# Reading a Minibinder Interface: An ASCH Domain Workshop

The target is an ASCH domain-containing protein from Chlorobiaceae. The binder is a 65-residue helical minibinder. Every structure and every outcome below is computed, not measured.

Target sequence: MDFSEFVLAFHEQIKVGSIFRNPKKGDSTVMSVKNGKVRYKREESNFYISIEVLYQAYSTFIGRKMSTKDLKAYKPEIFDQNGTPPGHGCNTTFLLCVLVEMNLARSIEGKGVSGDPFFVIIDSY

Starting binder sequence: QSLEDLLRALERRGPSGPRAARRLERMLKKGMSSEQQEDILNVIESHLAREAAASGASSSSSSSQ

Structure prediction before any mutation:
């Protein structure tokens, strides 16, 4: 889907107050969606990621496997806590959860360890 | 600009435009919060404006002698 359709699908399927079970442990809660930015809360901390960045990752990896490792390489300033400037690793798993909730991926797979990072396969249909 | 104007703008866009327009129409019938409506308008109108500006800038700027 293109960006406009993605934004609409996001608002249709992702609600303020939505709770996502993180693939390893804990939950992420959508706190607000304003000015094209999602604020979500995880373990008493707030994180921000734009809908545009969610789309850019989706669009780049459509029809393919997308892992947390792939996301850190793709945009370390968003997804890699060791990037320059540093991003946030939790943005990787949040994006995976969002794509599954939007029915753009079937499920989160992988063990979440080195050599077997969490991933989804993004549907192209 | 209203969501009705956005709906019509989407209907005129490429292959995914009519799908987006149908989705927006469904969402309007079901009901949306004021915050969702405002975010949808701001984000999508800003995107369409950026596309138009990039296309116009490419046409205008590239045409200088």

The starting design lays its second and third helices against the target's helical stretch from Phe3 to Glu12. On helix 2, binder Arg19, Arg23 and Arg26 pair with target Glu5 and Glu12, while Leu24 and Met27 cover target Leu8. On helix 3, Ile40, Val43 and Ile44 sit against target Phe3, Val7 and Leu8. Nearby, binder Gln36 and Asp39 hydrogen-bond around target His11, and Asp39 also reaches the loop at Asn35 and Gly36.

Each variant is built on the incumbent, the best design so far. Try to answer each problem before reading its solution.

## 1. S33T and S59L

Problem: Ser33 lies in the loop before helix 3 and Ser59 near that helix's far end. Neither touches the target. Rate S33T with S59L: helps, hurts, or neutral?

Solution: It is predicted to help, and the variant becomes the incumbent. Thr33 and Leu59 still touch nothing on the target, and binder Gln36 even loses some packing on His11. The contacts don't explain the gain.

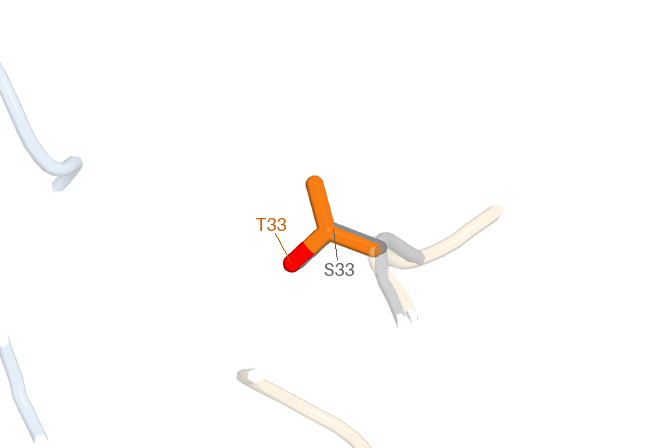
S33T in close-up, old side chain gray and new one orange, with none of the target's residues (blue where drawn) close enough to show. These views use one predicted model apiece and draw its polar contacts as dashes; the discussion ignores those that don't recur across predictions.

## 2. L6I, D39Y and S58T

Problem: Leu6 in helix 1 and Ser58 in helix 3 are away from the target. Asp39, in helix 3, hydrogen-bonds to target His11 and to the backbone of Asn35 and Gly36. Would you expect the three substitutions to loosen this binder's hold on the target?

Solution: Yes, the model predicts a much looser hold, so the incumbent stays. Tyr39 rests on His11, Asn35 and Gly36 but keeps only the hydrogen bond to Gly36's backbone. Losing the small acid's polar contacts may contribute.

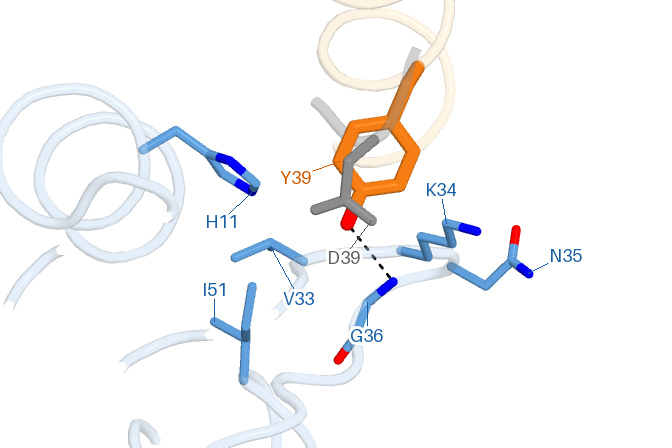
D39Y in close-up, with target His11, Val33, Lys34, Asn35, Gly36 and Ile51.

## 3. M27V, D39Y and A57I

Problem: Met27, in helix 2, packs against target Leu8, His11 and Glu12. Asp39 is the polar contact just described, and Ala57, late in helix 3, touches nothing on the target. Does this variant enhance binding of the binder to the target?

Solution: No, predicted binding falls sharply, and the incumbent is kept. The model finds no trustworthy placement for the variant, so its new contacts can't be read. Shortening Met27 and removing Asp39's charge are both plausible causes.

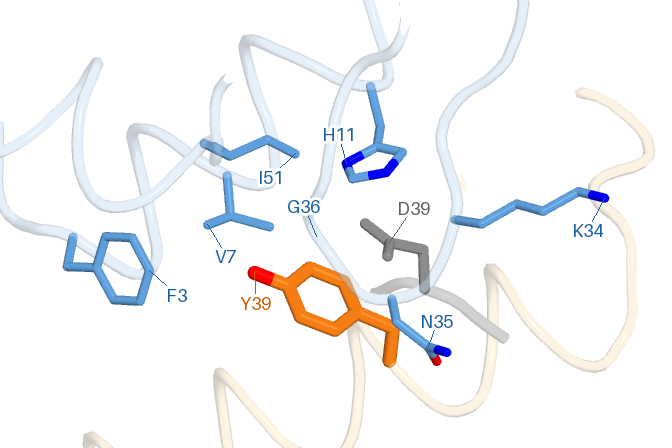
D39Y in close-up, with target Phe3, Val7, His11, Lys34, Asn35, Gly36 and Ile51.

## 4. M27V and D39Y

Problem: Here are the same two interface substitutions without A57I, so Ala57 remains. Would the binder bind better or worse?

Solution: Much worse, by prediction, and the incumbent holds. Again the pose is too uncertain to yield contacts. The drop therefore doesn't depend on A57I, though M27V and D39Y remain tangled together.

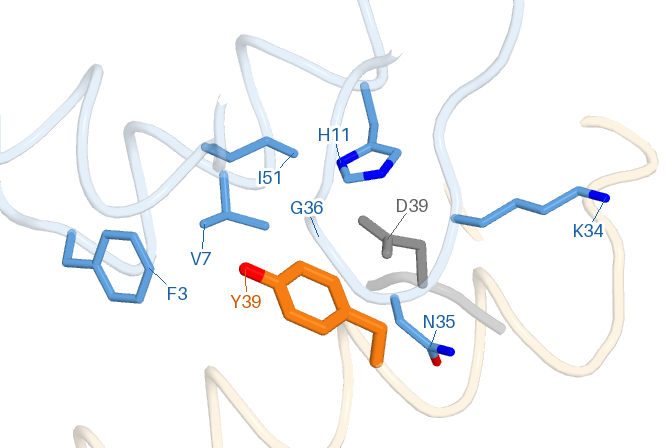
D39Y in close-up, here alongside M27V alone, with target Phe3, Val7, His11, Lys34, Asn35, Gly36 and Ile51.

## 5. M27S, Q36R and I44M

Problem: Met27 covers Leu8, His11 and Glu12 of the target. Gln36, early in helix 3, hydrogen-bonds to the backbone of His11, and Ile44, farther along, packs on Ser4, Val7 and Leu8. Rate the three substitutions together: helps, hurts, or neutral?

Solution: They are predicted to hurt badly, and the incumbent is unchanged. No dependable pose emerges. One likely factor is that serine is too small and polar to replace methionine's greasy cover, but the three effects can't be separated.

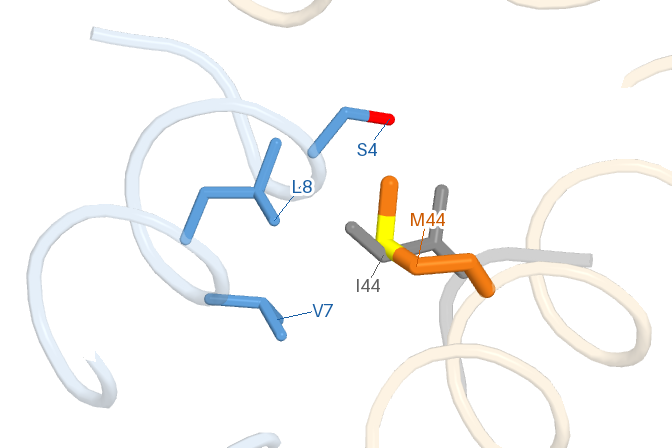
I44M in close-up, with target Ser4, Val7 and Leu8.

## 6. R26S, Q36R and D39N

Problem: Arg26, in helix 2, forms a salt bridge with target Glu12. Gln36 holds His11's backbone, and Asp39 bonds to His11 and the loop. Would you expect these substitutions to loosen the binder's hold?

Solution: Yes, and by a wide margin in the prediction; the incumbent stays. Ser26 makes only marginal contact with Glu12. Arg36 keeps the bond to His11's backbone but sits near target Lys15, another positive charge. Asn39 shifts to the backbone of Val33 and Asn35 and packs on Lys34. The lost salt bridge and the new repulsion probably both cost something.

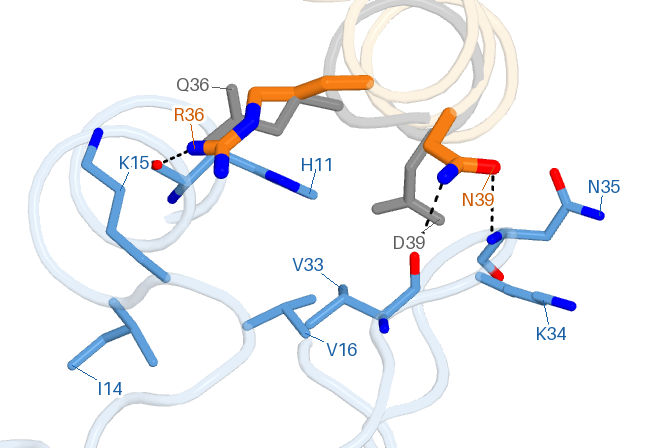
D39N and Q36R in close-up, with target His11, Ile14, Lys15, Val16, Val33, Lys34 and Asn35.

## 7. Q36G, D39A and I44T

Problem: All three sites are in helix 3: Gln36 and Asp39 supply polar contacts around target His11, and Ile44 fills against Ser4, Val7 and Leu8. Does this variant enhance binding?

Solution: No, it is predicted to reduce binding strongly, and the incumbent remains. The model can't place the variant reliably. Every new side chain is smaller or less able to make the old contact, which fits the loss without ranking the three.

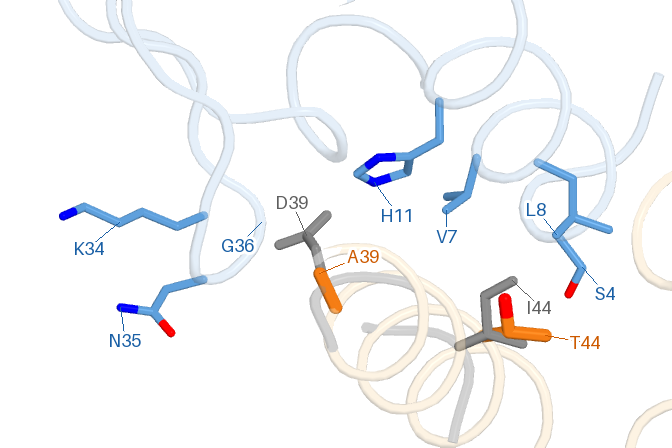
D39A and I44T in close-up, with target Ser4, Val7, Leu8, His11, Lys34, Asn35 and Gly36.

## 8. M27V and L48F

Problem: Met27 packs on target Leu8, His11 and Glu12. Leu48, in helix 3, only grazes target Ser4. Would the binder bind better or worse with both substitutions?

Solution: Far worse, the model predicts, so the incumbent carries on. No contacts can be read with confidence. Valine's shorter reach may leave Leu8 less covered, but the bulkier Phe48 could also be at fault.

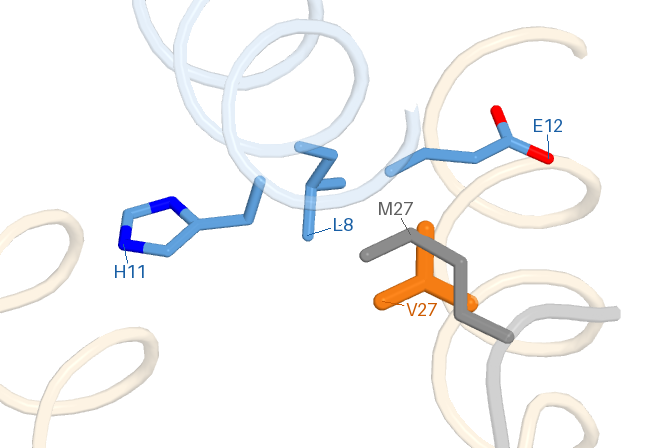
M27V in close-up, with target Leu8, His11 and Glu12.

## 9. A20Y, V43L and I44H

Problem: Ala20, in helix 2, packs on target Glu5. In helix 3, Val43 meets Phe3 and Val7, and Ile44 meets Ser4, Val7 and Leu8. Rate this trio: helps, hurts, or neutral?

Solution: It hurts, with a large predicted drop, and the incumbent stands. The pose is unreliable. Putting polar histidine where isoleucine met nonpolar residues is one likely penalty; tyrosine's bulk at position 20 is another candidate.

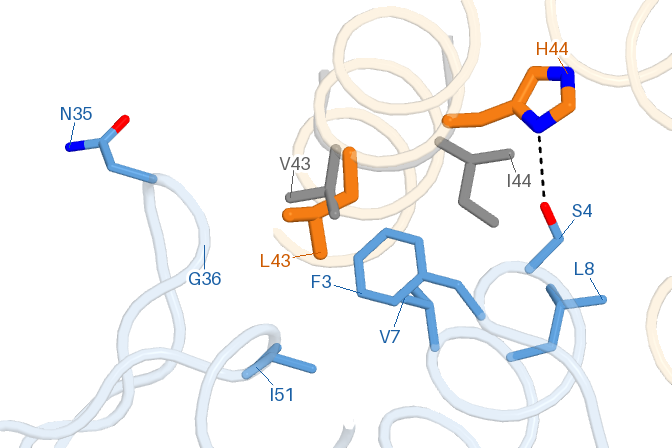
V43L and I44H in close-up, with target Phe3, Ser4, Val7, Leu8, Asn35, Gly36 and Ile51.

## 10. A20L, D39E and I40L

Problem: Ala20 sits on target Glu5, Asp39 bonds to His11 and the loop, and Ile40, in helix 3, packs on Leu8 and His11. D39E keeps the negative charge. Would you expect the hold to loosen?

Solution: Yes, the predicted hold loosens greatly, and the incumbent is retained. The variant has no settled pose. Glutamate is longer than aspartate, so charge alone may not be enough at position 39, but the other two substitutions leave this open.

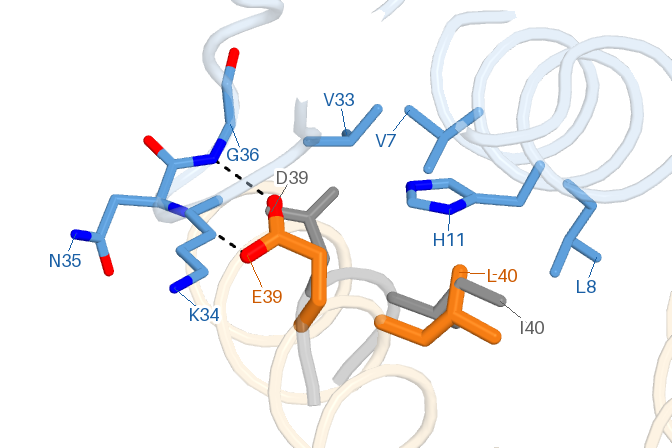
D39E and I40L in close-up, with target Val7, Leu8, His11, Val33, Lys34, Asn35 and Gly36.

## 11. L24D and R50A

Problem: Leu24, in helix 2, packs on target Leu8. Arg50, in helix 3, lies at the edge and has slight contact with Glu52. Does this variant enhance binding?

Solution: No, binding is predicted to drop steeply, leaving the incumbent in place. No firm pose is available. A charged aspartate is a poor match for nonpolar Leu8, which probably matters, though R50A also removes a positive charge.

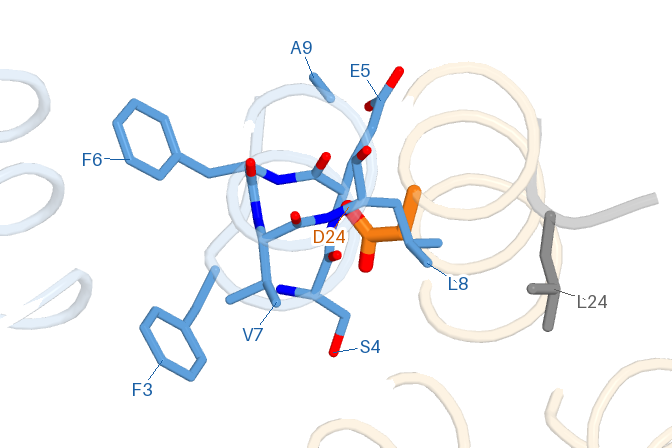
L24D in close-up, the variant laid onto the earlier design's pose, with target Phe3, Ser4, Glu5, Phe6, Val7, Leu8 and Ala9.

## 12. R19G, L24I and D39A

Problem: Arg19, in helix 2, packs on target Glu5 and pairs with its charge. Leu24 covers Leu8, and Asp39 bonds to His11 and the loop. Would the binder bind better or worse?

Solution: Worse, and heavily so in the prediction; the incumbent is not replaced. The model gives no clear placement. R19G removes a charge partner and D39A a polar one, so either could contribute.

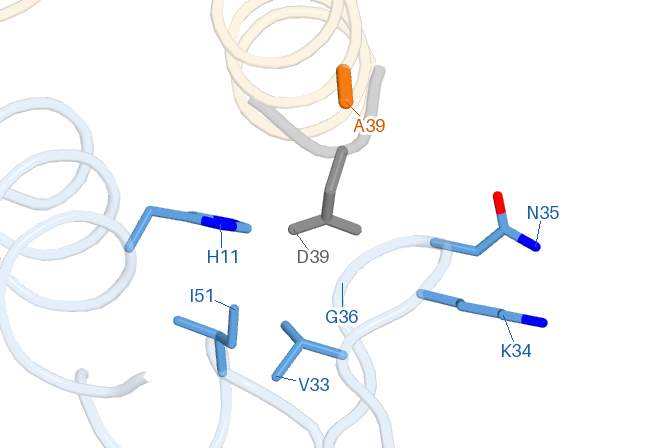
D39A in close-up, with target His11, Val33, Lys34, Asn35, Gly36 and Ile51.

## 13. A20L, M27I and D39Y

Problem: Ala20 rests on target Glu5, Met27 on Leu8, His11 and Glu12, and Asp39 bonds to His11 and the loop. Rate the combination: helps, hurts, or neutral?

Solution: It hurts, and the predicted loss is large, so the incumbent persists. Yet the contacts look full: Leu20 packs on Ser4, Glu5 and Leu8, Ile27 keeps all three of methionine's partners, and Tyr39 packs on Val7, His11, Asn35 and Gly36. Missing are hydrogen bonds from binder Ser16, Gln36 and Asp39. Added packing may not repay lost polar contacts.

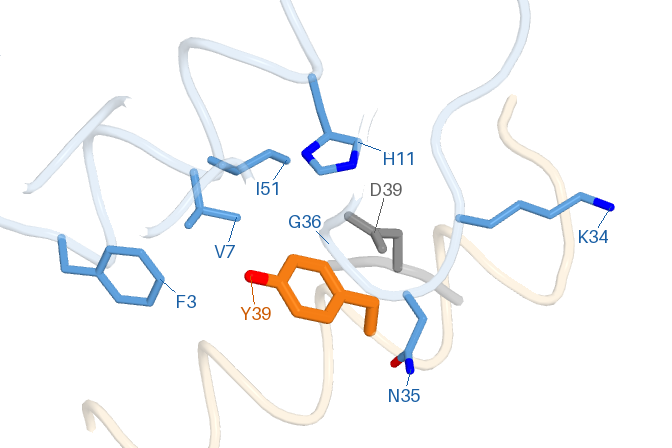
D39Y in close-up, here alongside A20L and M27I, with target Phe3, Val7, His11, Lys34, Asn35, Gly36 and Ile51.

## 14. R23L, D39L and H47W

Problem: Arg23, in helix 2, pairs with target Glu5 and Glu12 and packs on Leu8 and Ala9. Asp39 bonds to His11 and the loop, and His47, in helix 3, packs on Phe3. Would you expect a looser hold?

Solution: Yes, much looser by prediction, and the incumbent stays. No pose can be trusted. Two charged side chains become greasy ones, leaving the target's glutamates and polar loop less well matched.

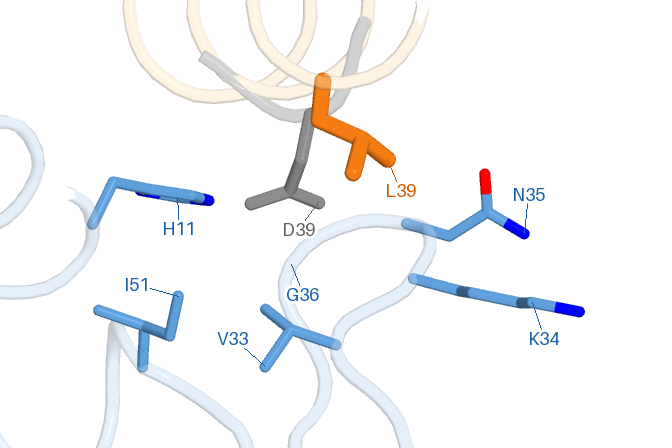
D39L in close-up, with target His11, Val33, Lys34, Asn35, Gly36 and Ile51.

## 15. A20G, M27A and D39M

Problem: Ala20 packs on target Glu5, Met27 on Leu8, His11 and Glu12, and Asp39 makes its usual polar contacts. Does this variant enhance binding?

Solution: No, it is predicted to weaken binding severely, and the incumbent survives. The pose is again unresolved. Alanine can't match methionine's size, and methionine can't supply aspartate's charge.

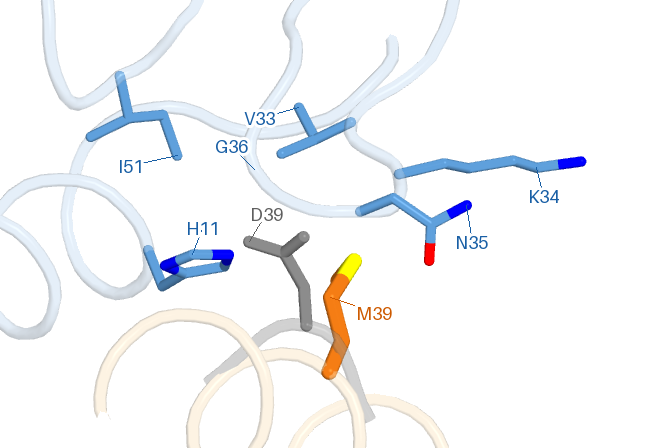
D39M in close-up, with target His11, Val33, Lys34, Asn35, Gly36 and Ile51.

## 16. D5S, P18R and S55R

Problem: Asp5 is in helix 1, Pro18 at the start of helix 2 and Ser55 late in helix 3. None touches the target. Would the binder bind better or worse with all three replaced?

Solution: Better, the model predicts, and this variant becomes the incumbent. The new side chains make no steady target contact either. The binder does become more positive, which may suit the glutamates on the target's surface, but the contacts themselves don't explain the gain.

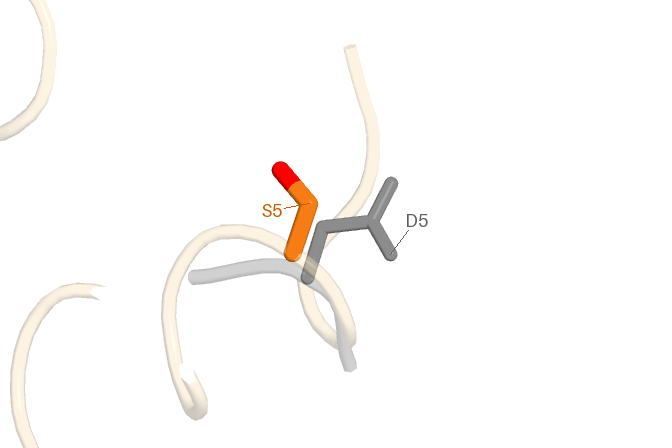
D5S in close-up, with no target residue close enough to be drawn.

## 17. M27V and E38Q

Problem: Met27 packs on target Leu8, His11 and Glu12. Glu38, in helix 3, has no steady target contact. Rate the pair: helps, hurts, or neutral?

Solution: It hurts, with a large predicted loss, and the incumbent stays. Val27 still meets His11 and Glu12 but no longer Leu8. Binder Gln36 and Asp39 lose their hydrogen bonds to His11, while binder Arg13 gains a salt bridge with Asp2. Valine's smaller size is a reasonable suspect, though E38Q isn't ruled out.

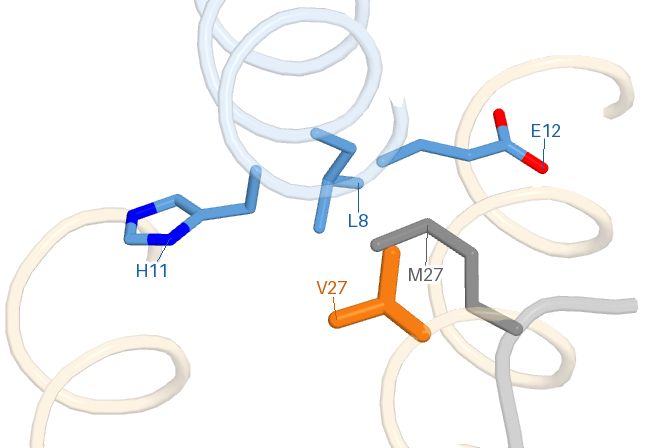
M27V in close-up, here alongside E38Q, with target Leu8, His11 and Glu12.

## The design that leads

The best-ranked design is the variant from problem 16. It carries S33T, S59L, D5S, P18R and S55R, and is predicted to bind better than the start.

Final binder sequence: QSLESLLRALERRGPSGRRAARRLERMLKKGMTSEQQEDILNVIESHLAREAAARGASLSSSSSQ

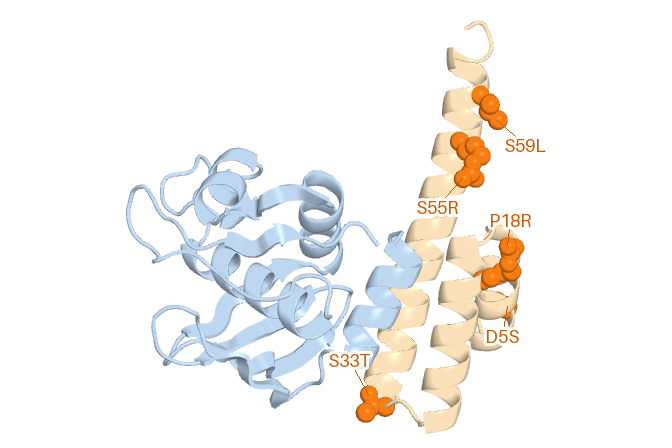
The whole final complex, target pale blue and binder pale orange, with the side chains that differ from the start as orange spheres.

## What this target wants from a binder

The predictions favor keeping the original interface and adjusting residues away from it. Against target Leu8, His11 and Glu12, they favor methionine at binder position 27; valine, isoleucine, serine and alanine all appear in losing variants. Position 39 favors aspartate, which serves His11 and the loop at Asn35 and Gly36. Six replacements there, including the close relatives asparagine and glutamate, all accompany large predicted losses. None of these substitutions was tried alone, so the evidence is consistent rather than conclusive.

Positive side chains at 19, 23 and 26 suit target Glu5 and Glu12, and glutamine at 36 suits the backbone of His11. Nonpolar side chains at 24, 40, 43 and 44 suit the surface formed by Phe3, Val7 and Leu8, while small alanine at 20 fits beside Glu5. Avoid placing polar or charged groups against Leu8, extra positive charge near Lys15, or bulk that costs hydrogen bonds. Both predicted gains come from groups of substitutions outside the contact surface, so which member of each group matters remains unknown.